# Interface substitutions in a minibinder against a PadR family regulator

The binder covers a largely helical surface of a PadR family transcriptional regulator from Actinomycetes, along with an adjoining strand and nearby loops. Methionines and aromatic rings on this surface lie among arginines and glutamates, so nonpolar patches sit close to charged ones.

Target sequence: MEDDELSLTAYAVLGVLSMNGELLTAGEIKQRATYALRFFWGSPAVSHIRRELQRMLALGLVEEHEIPLGGVRRAQAYQTTGPGERRLRDWVAQDAADDAVVIRNPLLLRIFLGRAIPAEDVLKIIDRRLRQVGADLAEVLQGRRRGDAMGLTPHPDRRFSAAVSDYTIRQLYFDQANLQQLRDTVAAFDAPPPPGNPPFRLKEPPVTR

Starting minibinder, 76 residues: GRPFLDYINFDAFDFSGLEGDADAREAERLLARIRDGDEDEDPEIVREMERLADRTDEFVVARALRLVANIYQLFF

Computed backbone of the complex, before any changes:
Amino acid sequence: MEDDELSLTAYAVLGVLSMNGELLTAGEIKQRATYALRFFWGSPAVSHIRRELQRMLALGLVEEHEIPLGGVRRAQAYQTTGPGERRLRDWVAQDAADDAVVIRNPLLLRIFLGRAIPAEDVLKIIDRRLRQVGADLAEVLQGRRRGDAMGLTPHPDRRFSAAVSDYTIRQLYFDQANLQQLRDTVAAFDAPPPPGNPPFRLKEPPVTR
Amino acid sequence: GRPFLDYINFDAFDFSGLEGDADAREAERLLARIRDGDEDEDPEIVREMERLADRTDEFVVARALRLVANIYQLFF
Repeated sequence: MEDDELSLTAYAVLGVLSMNGELLTAGEIKQRATYALRFFWGSPAVSHIRRELQRMLALGLVEEHEIPLGGVRRAQAYQTTGPGERRLRDWVAQDAADDAVVIRNPLLLRIFLGRAIPAEDVLKIIDRRLRQVGADLAEVLQGRRRGDAMGLTPHPDRRFSAAVSDYTIRQLYFDQANLQQLRDTVAAFDAPPPPGNPPFRLKEPPVTR
Repeated sequence: GRPFLDYINFDAFDFSGLEGDADAREAERLLARIRDGDEDEDPEIVREMERLADRTDEFVVARALRLVANIYQLFF
């Protein structure tokens, strides 16, 4: 109904700018978004970020400033405004009854279609994901230790991101357990069938016509 | 390593023309310590970067220091 509703990408950009009150170029916003939101949000393309910045600039939700980068290089950088901060707050407070979690898991799709390749190659795919999850978990645990050491985890401005970090740590532990069980299941596919139970009978072709 | 620093392009920091500036040289040393060293759970280097950024009159130097220092506050 309102034609000034911002996209989810626009709110992610406002959130990135708001988190430390930074003046950032579009490329730096991309880098911050990729890092800060990586476990629960996609990383939008820089071109999408630029379009949303231009829209928000026209709405007065961000400011644009030309800054030096070094030598003769200059760039446009952005920060939030008072109206931008209010718009972000109002969006966070919104009742989003239809916020369904949609899971797109390319690993599980590959395993679902795993008959297309040797089971040994399926195991290699799972093992690579296990290493990736282990590295992600180590990174999140280290980031939590840094936040604790800097006194950030109880701070009113950071305690919610710390709580999401705790959620992420538990999610990664569950991912490890699920992947290990999936690996064990796939590895057992070459085991001999149980004694006395034939595997299955081929179906007769459909009848008639 | 420290994958969160991969989200900062250290090669983009350009202090050309500041070779005689003591704060710019100190900033280069601090940034190299962060990029190449292991400062995982010691917040003092972050505070050093923030103090130097507050002290220098050079916008390019202060900005580079704050970009690196601020990512520690995002911590995942």

All structures and effects on binding described here are computed, and none has been tested experimentally.

In the starting design, binder helix 4 runs from the target's strand at Ile67 past Glu28 to Tyr35, and ends in a short hydrophobic tail at positions 74 to 76. Binder helix 1 also meets target Tyr35, while helix 3 rests on target Met150. Each variant is compared with the baseline, the best design up to that point. Substitutions come in pairs, so an outcome belongs to the pair and its explanation is an inference.

## The strand and the surface around target Glu28 and Tyr35

D40E/V60K renders the binder far less sticky toward the target in the prediction. In the baseline, binder Val60 on helix 4 lies against target Pro68, Leu69 and Gly70, whereas binder Asp40 on helix 3 only grazes target Gln142. The variant cannot be placed reliably, so its contacts are unknown. A long, charged lysine plausibly suits this nonpolar patch less well than a compact valine does.

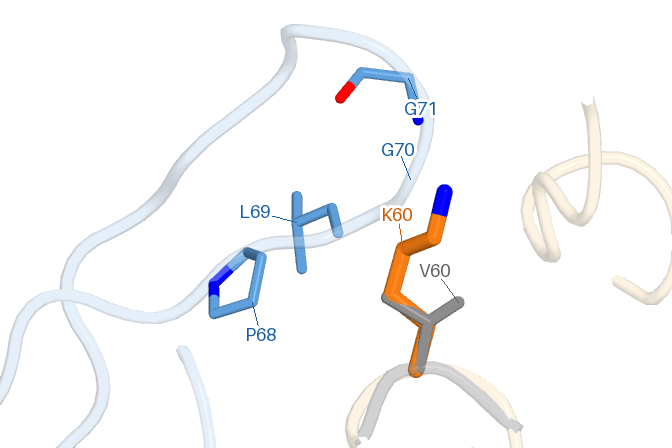
V60K beside target Pro68, Leu69 and Gly70, with the old side chain in gray, the new one in orange and target residues in blue. The close-ups each come from a single predicted structure, whose polar contacts are dashed; a bond that most other predictions lack is treated as absent in the text.

With Y7F/R66E included, the binder is expected to underperform the baseline by a wide margin. Binder Tyr7 on helix 1 originally rests on target Thr34 and Tyr35, and binder Arg66 on helix 4 brushes target Glu22. No dependable binding geometry emerges for the variant. Phenylalanine keeps the ring but drops its hydroxyl, while glutamate reverses a charge near an acidic target residue, and either change could contribute.

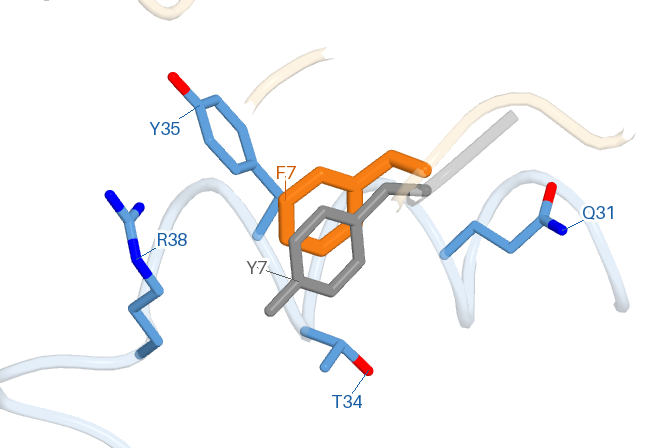
Y7F with target Gln31, Thr34, Tyr35 and Arg38.

A12I/R63K weakens predicted affinity for the target. At binder loop position 12, isoleucine retains the backbone hydrogen bond to target Arg73. On helix 4, Lys63 keeps the arginine's salt bridge to target Glu28 and its contact with Ile67, and adds a hydrogen bond to the backbone of target Leu23. The binder shifts, however: helix 3 gains contacts with target Arg146 and Met150, while binder Phe75 leaves target Gly143, Gly147 and Leu152. The lost tail packing may outweigh the gains.

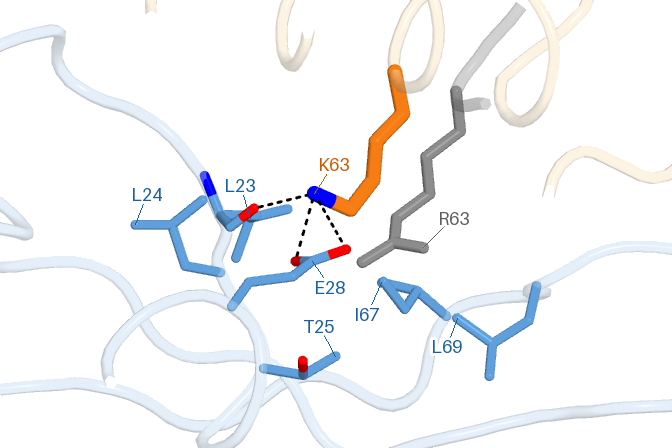
R63K with target Leu23, Glu28 and Ile67.

For A12D/E41D, predicted binding is, in a word, worse. Binder Asp12 loses the backbone hydrogen bond to target Arg73 and brings a negative charge near target Glu28, which probably repels it. Binder position 41 on helix 3, previously without a steady contact, now just reaches target Arg146. Although binder Tyr7 gains a hydrogen bond to target Arg38, binder Phe4 separates from target Arg146, and binder Phe75 from target Leu152.

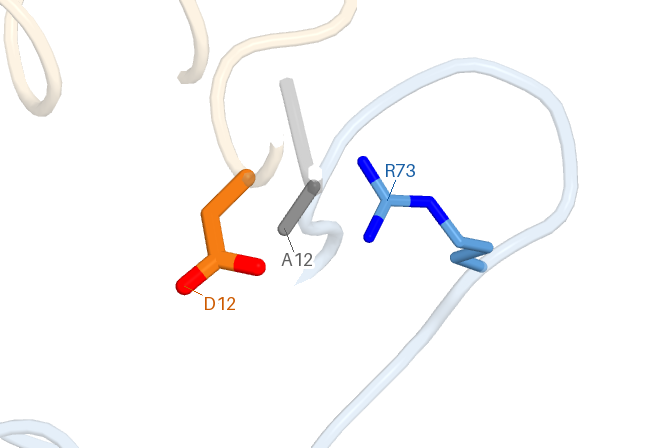
A12D with target Arg73.

## The binder's tail and helix 4

The sequence containing D14E/F76L is predicted to bind the target more loosely. In the binder's loop, Glu14 preserves the aspartate's contact with target Gly70 and its salt bridge to Arg73. At the tail, Phe76 lies against target Ser161, Val164 and Ser165, with backbone hydrogen bonds to Tyr35 and Arg38. Leucine instead touches target Phe39 and Ser165 and gives up the Tyr35 bond. A less well seated tail could explain the decline, but a cost from D14E cannot be excluded.

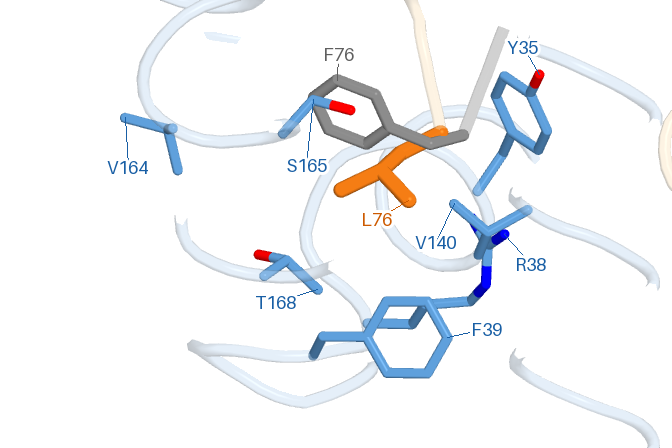
F76L with target Tyr35, Arg38, Phe39, Val164 and Ser165.

D40Y/F76E makes the modeled binder less sticky toward the target. Binder position 40 merely trades a glancing contact with target Gln142 for one with Arg146. Binder Glu76 touches target Ala162, having lost the phenylalanine's packing partners and backbone hydrogen bonds, and binder Leu74 parts from target Met19. A carboxylate is costly to remove from water and seems poorly suited to the partly nonpolar site that held the ring.

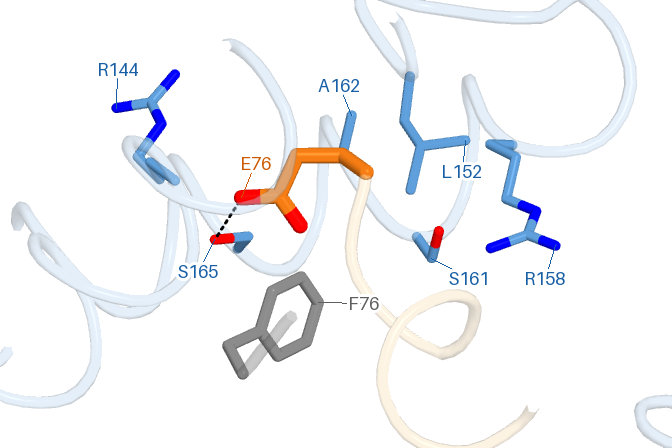
F76E with target Ser161, Ala162 and Ser165.

As long as R63Y/F75L is present, the binder is predicted to fall far short of the baseline. Binder Arg63 normally pairs with target Glu28 and leans on Ile67, while binder Phe75 covers target Gly143, Gly147, Leu152 and Ala162. The variant has no trustworthy placement. Tyrosine cannot form the salt bridge, and leucine may fit less well than a flat ring over the helix surface that the glycines leave open.

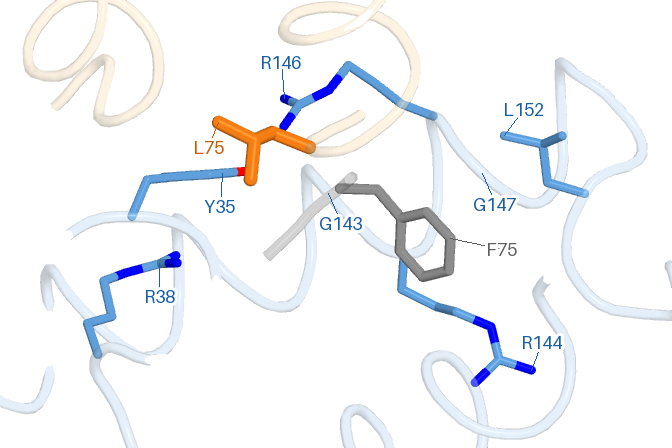
F75L with target Gly143, Gly147 and Leu152.

F4W/L74D greatly weakens computed affinity. In the baseline, binder Phe4 on helix 1 contacts target Tyr35 and Arg146, and binder Leu74 sits against target Met19 and Tyr35. The new arrangement is too uncertain to describe. Tryptophan may crowd its site, and aspartate puts a charge where a hydrophobic side chain met a methionine and an aromatic ring.

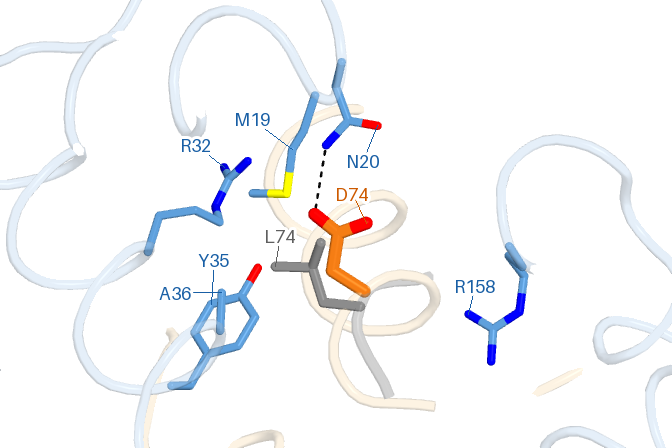
L74D with target Met19, Arg32 and Tyr35.

The prediction for F59V/Q73D can be summed up as far worse. These positions lie at opposite ends of binder helix 4: Phe59 covers target Ile67 and Pro68, and Gln73 touches target Leu152 and hydrogen-bonds to Arg158 through both backbone and side chain. No reliable complex results. Valine may be too short to cover the strand, and aspartate may be unfavorable beside target Leu152 despite the nearby arginine. The starting design remains the baseline.

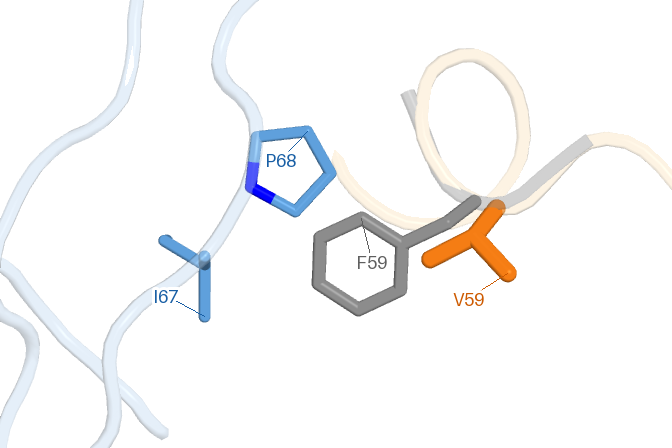
F59V with target Ile67 and Pro68.

## The patch around target Met150

The sequence containing P43V/Q73M is predicted to bind more tightly, and it becomes the baseline. On binder helix 3, Val43 extends the proline's contact with target Met150 to Ala149. Binder Met73 gives up the glutamine's hydrogen bonds to target Arg158 but lies against Met150 as well as Leu152. Broader nonpolar coverage of this patch plausibly repays the lost bonds.

Elsewhere, the binder's N-terminus engages target Gln142, and binder Tyr7 gains a hydrogen bond to target Glu139. Backbone hydrogen bonds are lost between binder Leu67 and target Arg32, and between binder Phe76 and target Arg38.

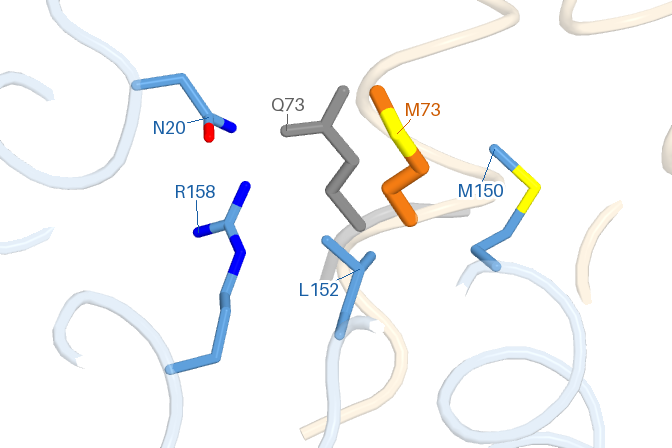
Q73M with target Met150, Leu152 and Arg158.

D14Q/Y72Q leaves the modeled binder about as sticky as before, and the pair is not retained. Binder position 14, which in this baseline rests on target Gly70 without its earlier salt bridge, now only skims Leu69 and Gly70. On helix 4, Gln72 contacts target Arg146 and Met150 as the tyrosine does, and still hydrogen-bonds to Arg146. These preserved contacts suggest that position 72 can do without a ring, although opposing effects could also cancel.

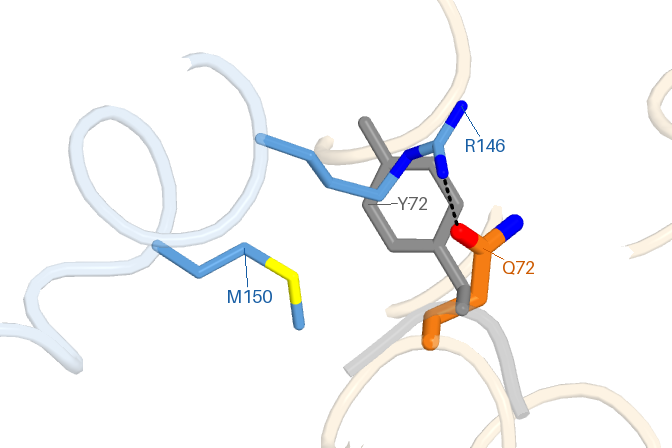
Y72Q with target Arg146 and Met150.

With D14E/V46A in place, the binder is expected to underperform the baseline. Binder Glu14 exchanges the contact with target Gly70 for a salt bridge to Arg73. On helix 3, Ala46 loses the valine's light touch on target Met150, and binder Pro3 also leaves target Gln142. These modest changes do not clearly explain the decline. D14E also appears in the earlier weakened variant with F76L, but its own effect is never isolated.

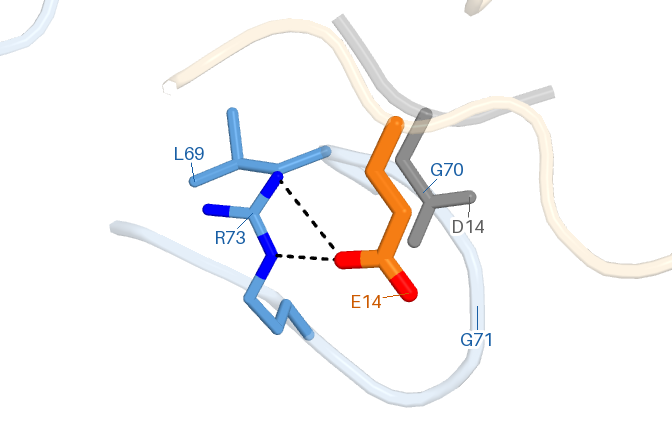
D14E with target Leu69, Gly70, Gly71 and Arg73.

E58P/M73K sharply lowers predicted affinity. Binder Glu58, in the loop before helix 4, has no steady target contact, whereas binder Met73 covers target Met150 and Leu152. The variant's position on the target is unresolved. Taken with the earlier aspartate, the lysine suggests that position 73 tolerates neither charge, though proline could also distort the loop.

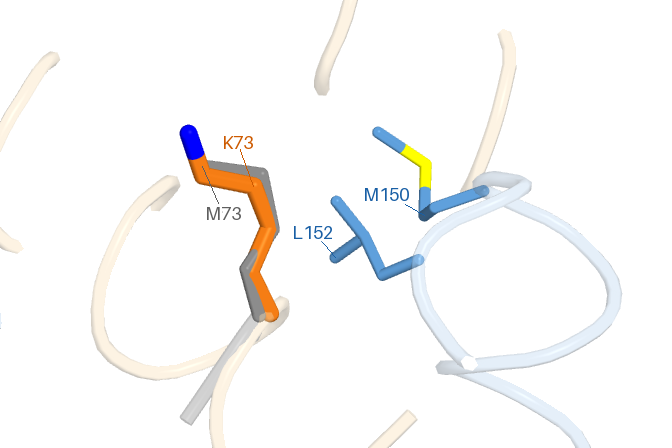
M73K with target Met150 and Leu152.

## The binder's C-terminal segment at target Tyr35

For I71M/F76I, the one-word prediction is better, and both substitutions join P43V/Q73M in the baseline. On binder helix 4, Ile71 contacts target Arg32, whereas Met71 lies on target Tyr35. Binder Phe76, which in the preceding baseline has moved to target Arg144, Gly147 and Ala162, gives way to an isoleucine among target Tyr35, Phe39 and Phe40. Binder Leu67 regains its backbone hydrogen bond to target Arg32, and binder Leu74 forms one to target Tyr35. Together the substitutions appear to seat the segment against the target's aromatic cluster.

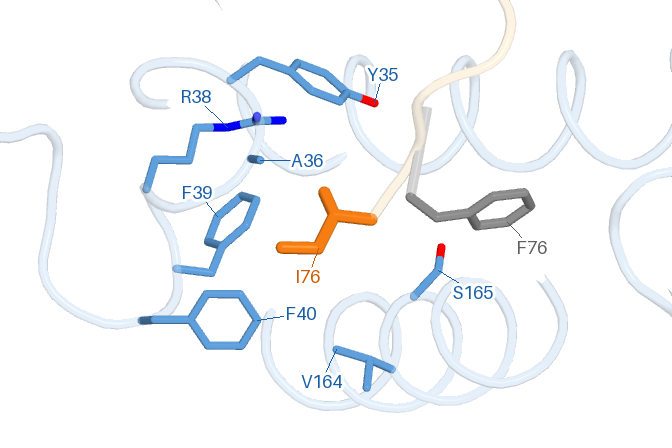
F76I with target Tyr35, Phe39, Phe40 and Val164.

The sequence containing E50Q/L74M binds more tightly in the prediction, and the pair is carried forward. Binder position 50 on helix 3 only grazes target Met150, before and after. Binder Met74 keeps the leucine's packing against target Met19 and Tyr35 and its backbone hydrogen bonds to Tyr35 and Arg146, and also reaches Arg32. New backbone hydrogen bonds link binder Met71 to target Arg146 and binder Met73 to target Arg158. A flexible methionine may let the segment settle more closely, although removing the charge at position 50 could contribute.

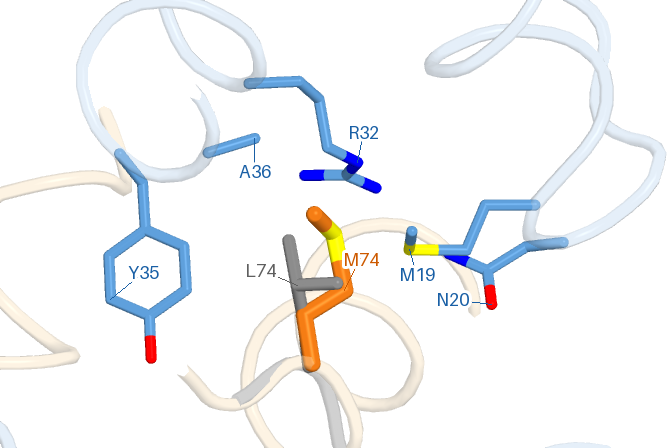
L74M with target Met19, Arg32 and Tyr35.

## The whole interface

The best design overall carries P43V/E50Q/I71M/Q73M/L74M/F76I. It is predicted to bind far better than the starting design, and its interface is modeled with confidence.

Final sequence: GRPFLDYINFDAFDFSGLEGDADAREAERLLARIRDGDEDEDVEIVREMQRLADRTDEFVVARALRLVANMYMMFI

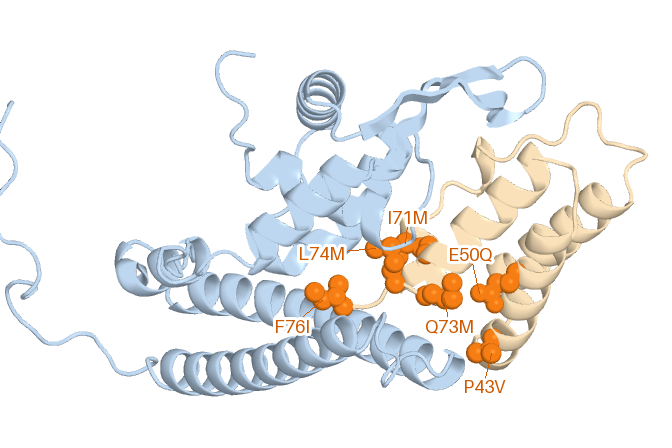
The final complex, with the target in pale blue, the binder in pale orange and side chains that differ from the start as orange spheres.

The predictions favor a hydrophobic C-terminal segment whose backbone remains available for hydrogen bonds. Methionines suit binder positions 71 and 74 against target Tyr35, and position 73 against target Met150 and Leu152, with binder Val43 alongside. The favored tail has phenylalanine at 75, over target Gly143 and Gly147, and isoleucine at 76, beside target Tyr35, Phe40 and Val164. Shape and context probably matter at 76, since the variant with leucine there fares worse.

Beyond this segment, the favored designs retain aromatic residues at binder positions 4 and 7, Phe59 and Val60 on the target's strand, and Arg63 opposite target Glu28. Binder position 72 appears more permissive, and a salt bridge from position 14 does not ensure a gain. Within the limits of paired substitutions, the predictions argue against charged side chains at binder positions 60 and 73, acidic ones at 12, 66, 74 and 76, and smaller replacements for the rings at 59 and 75.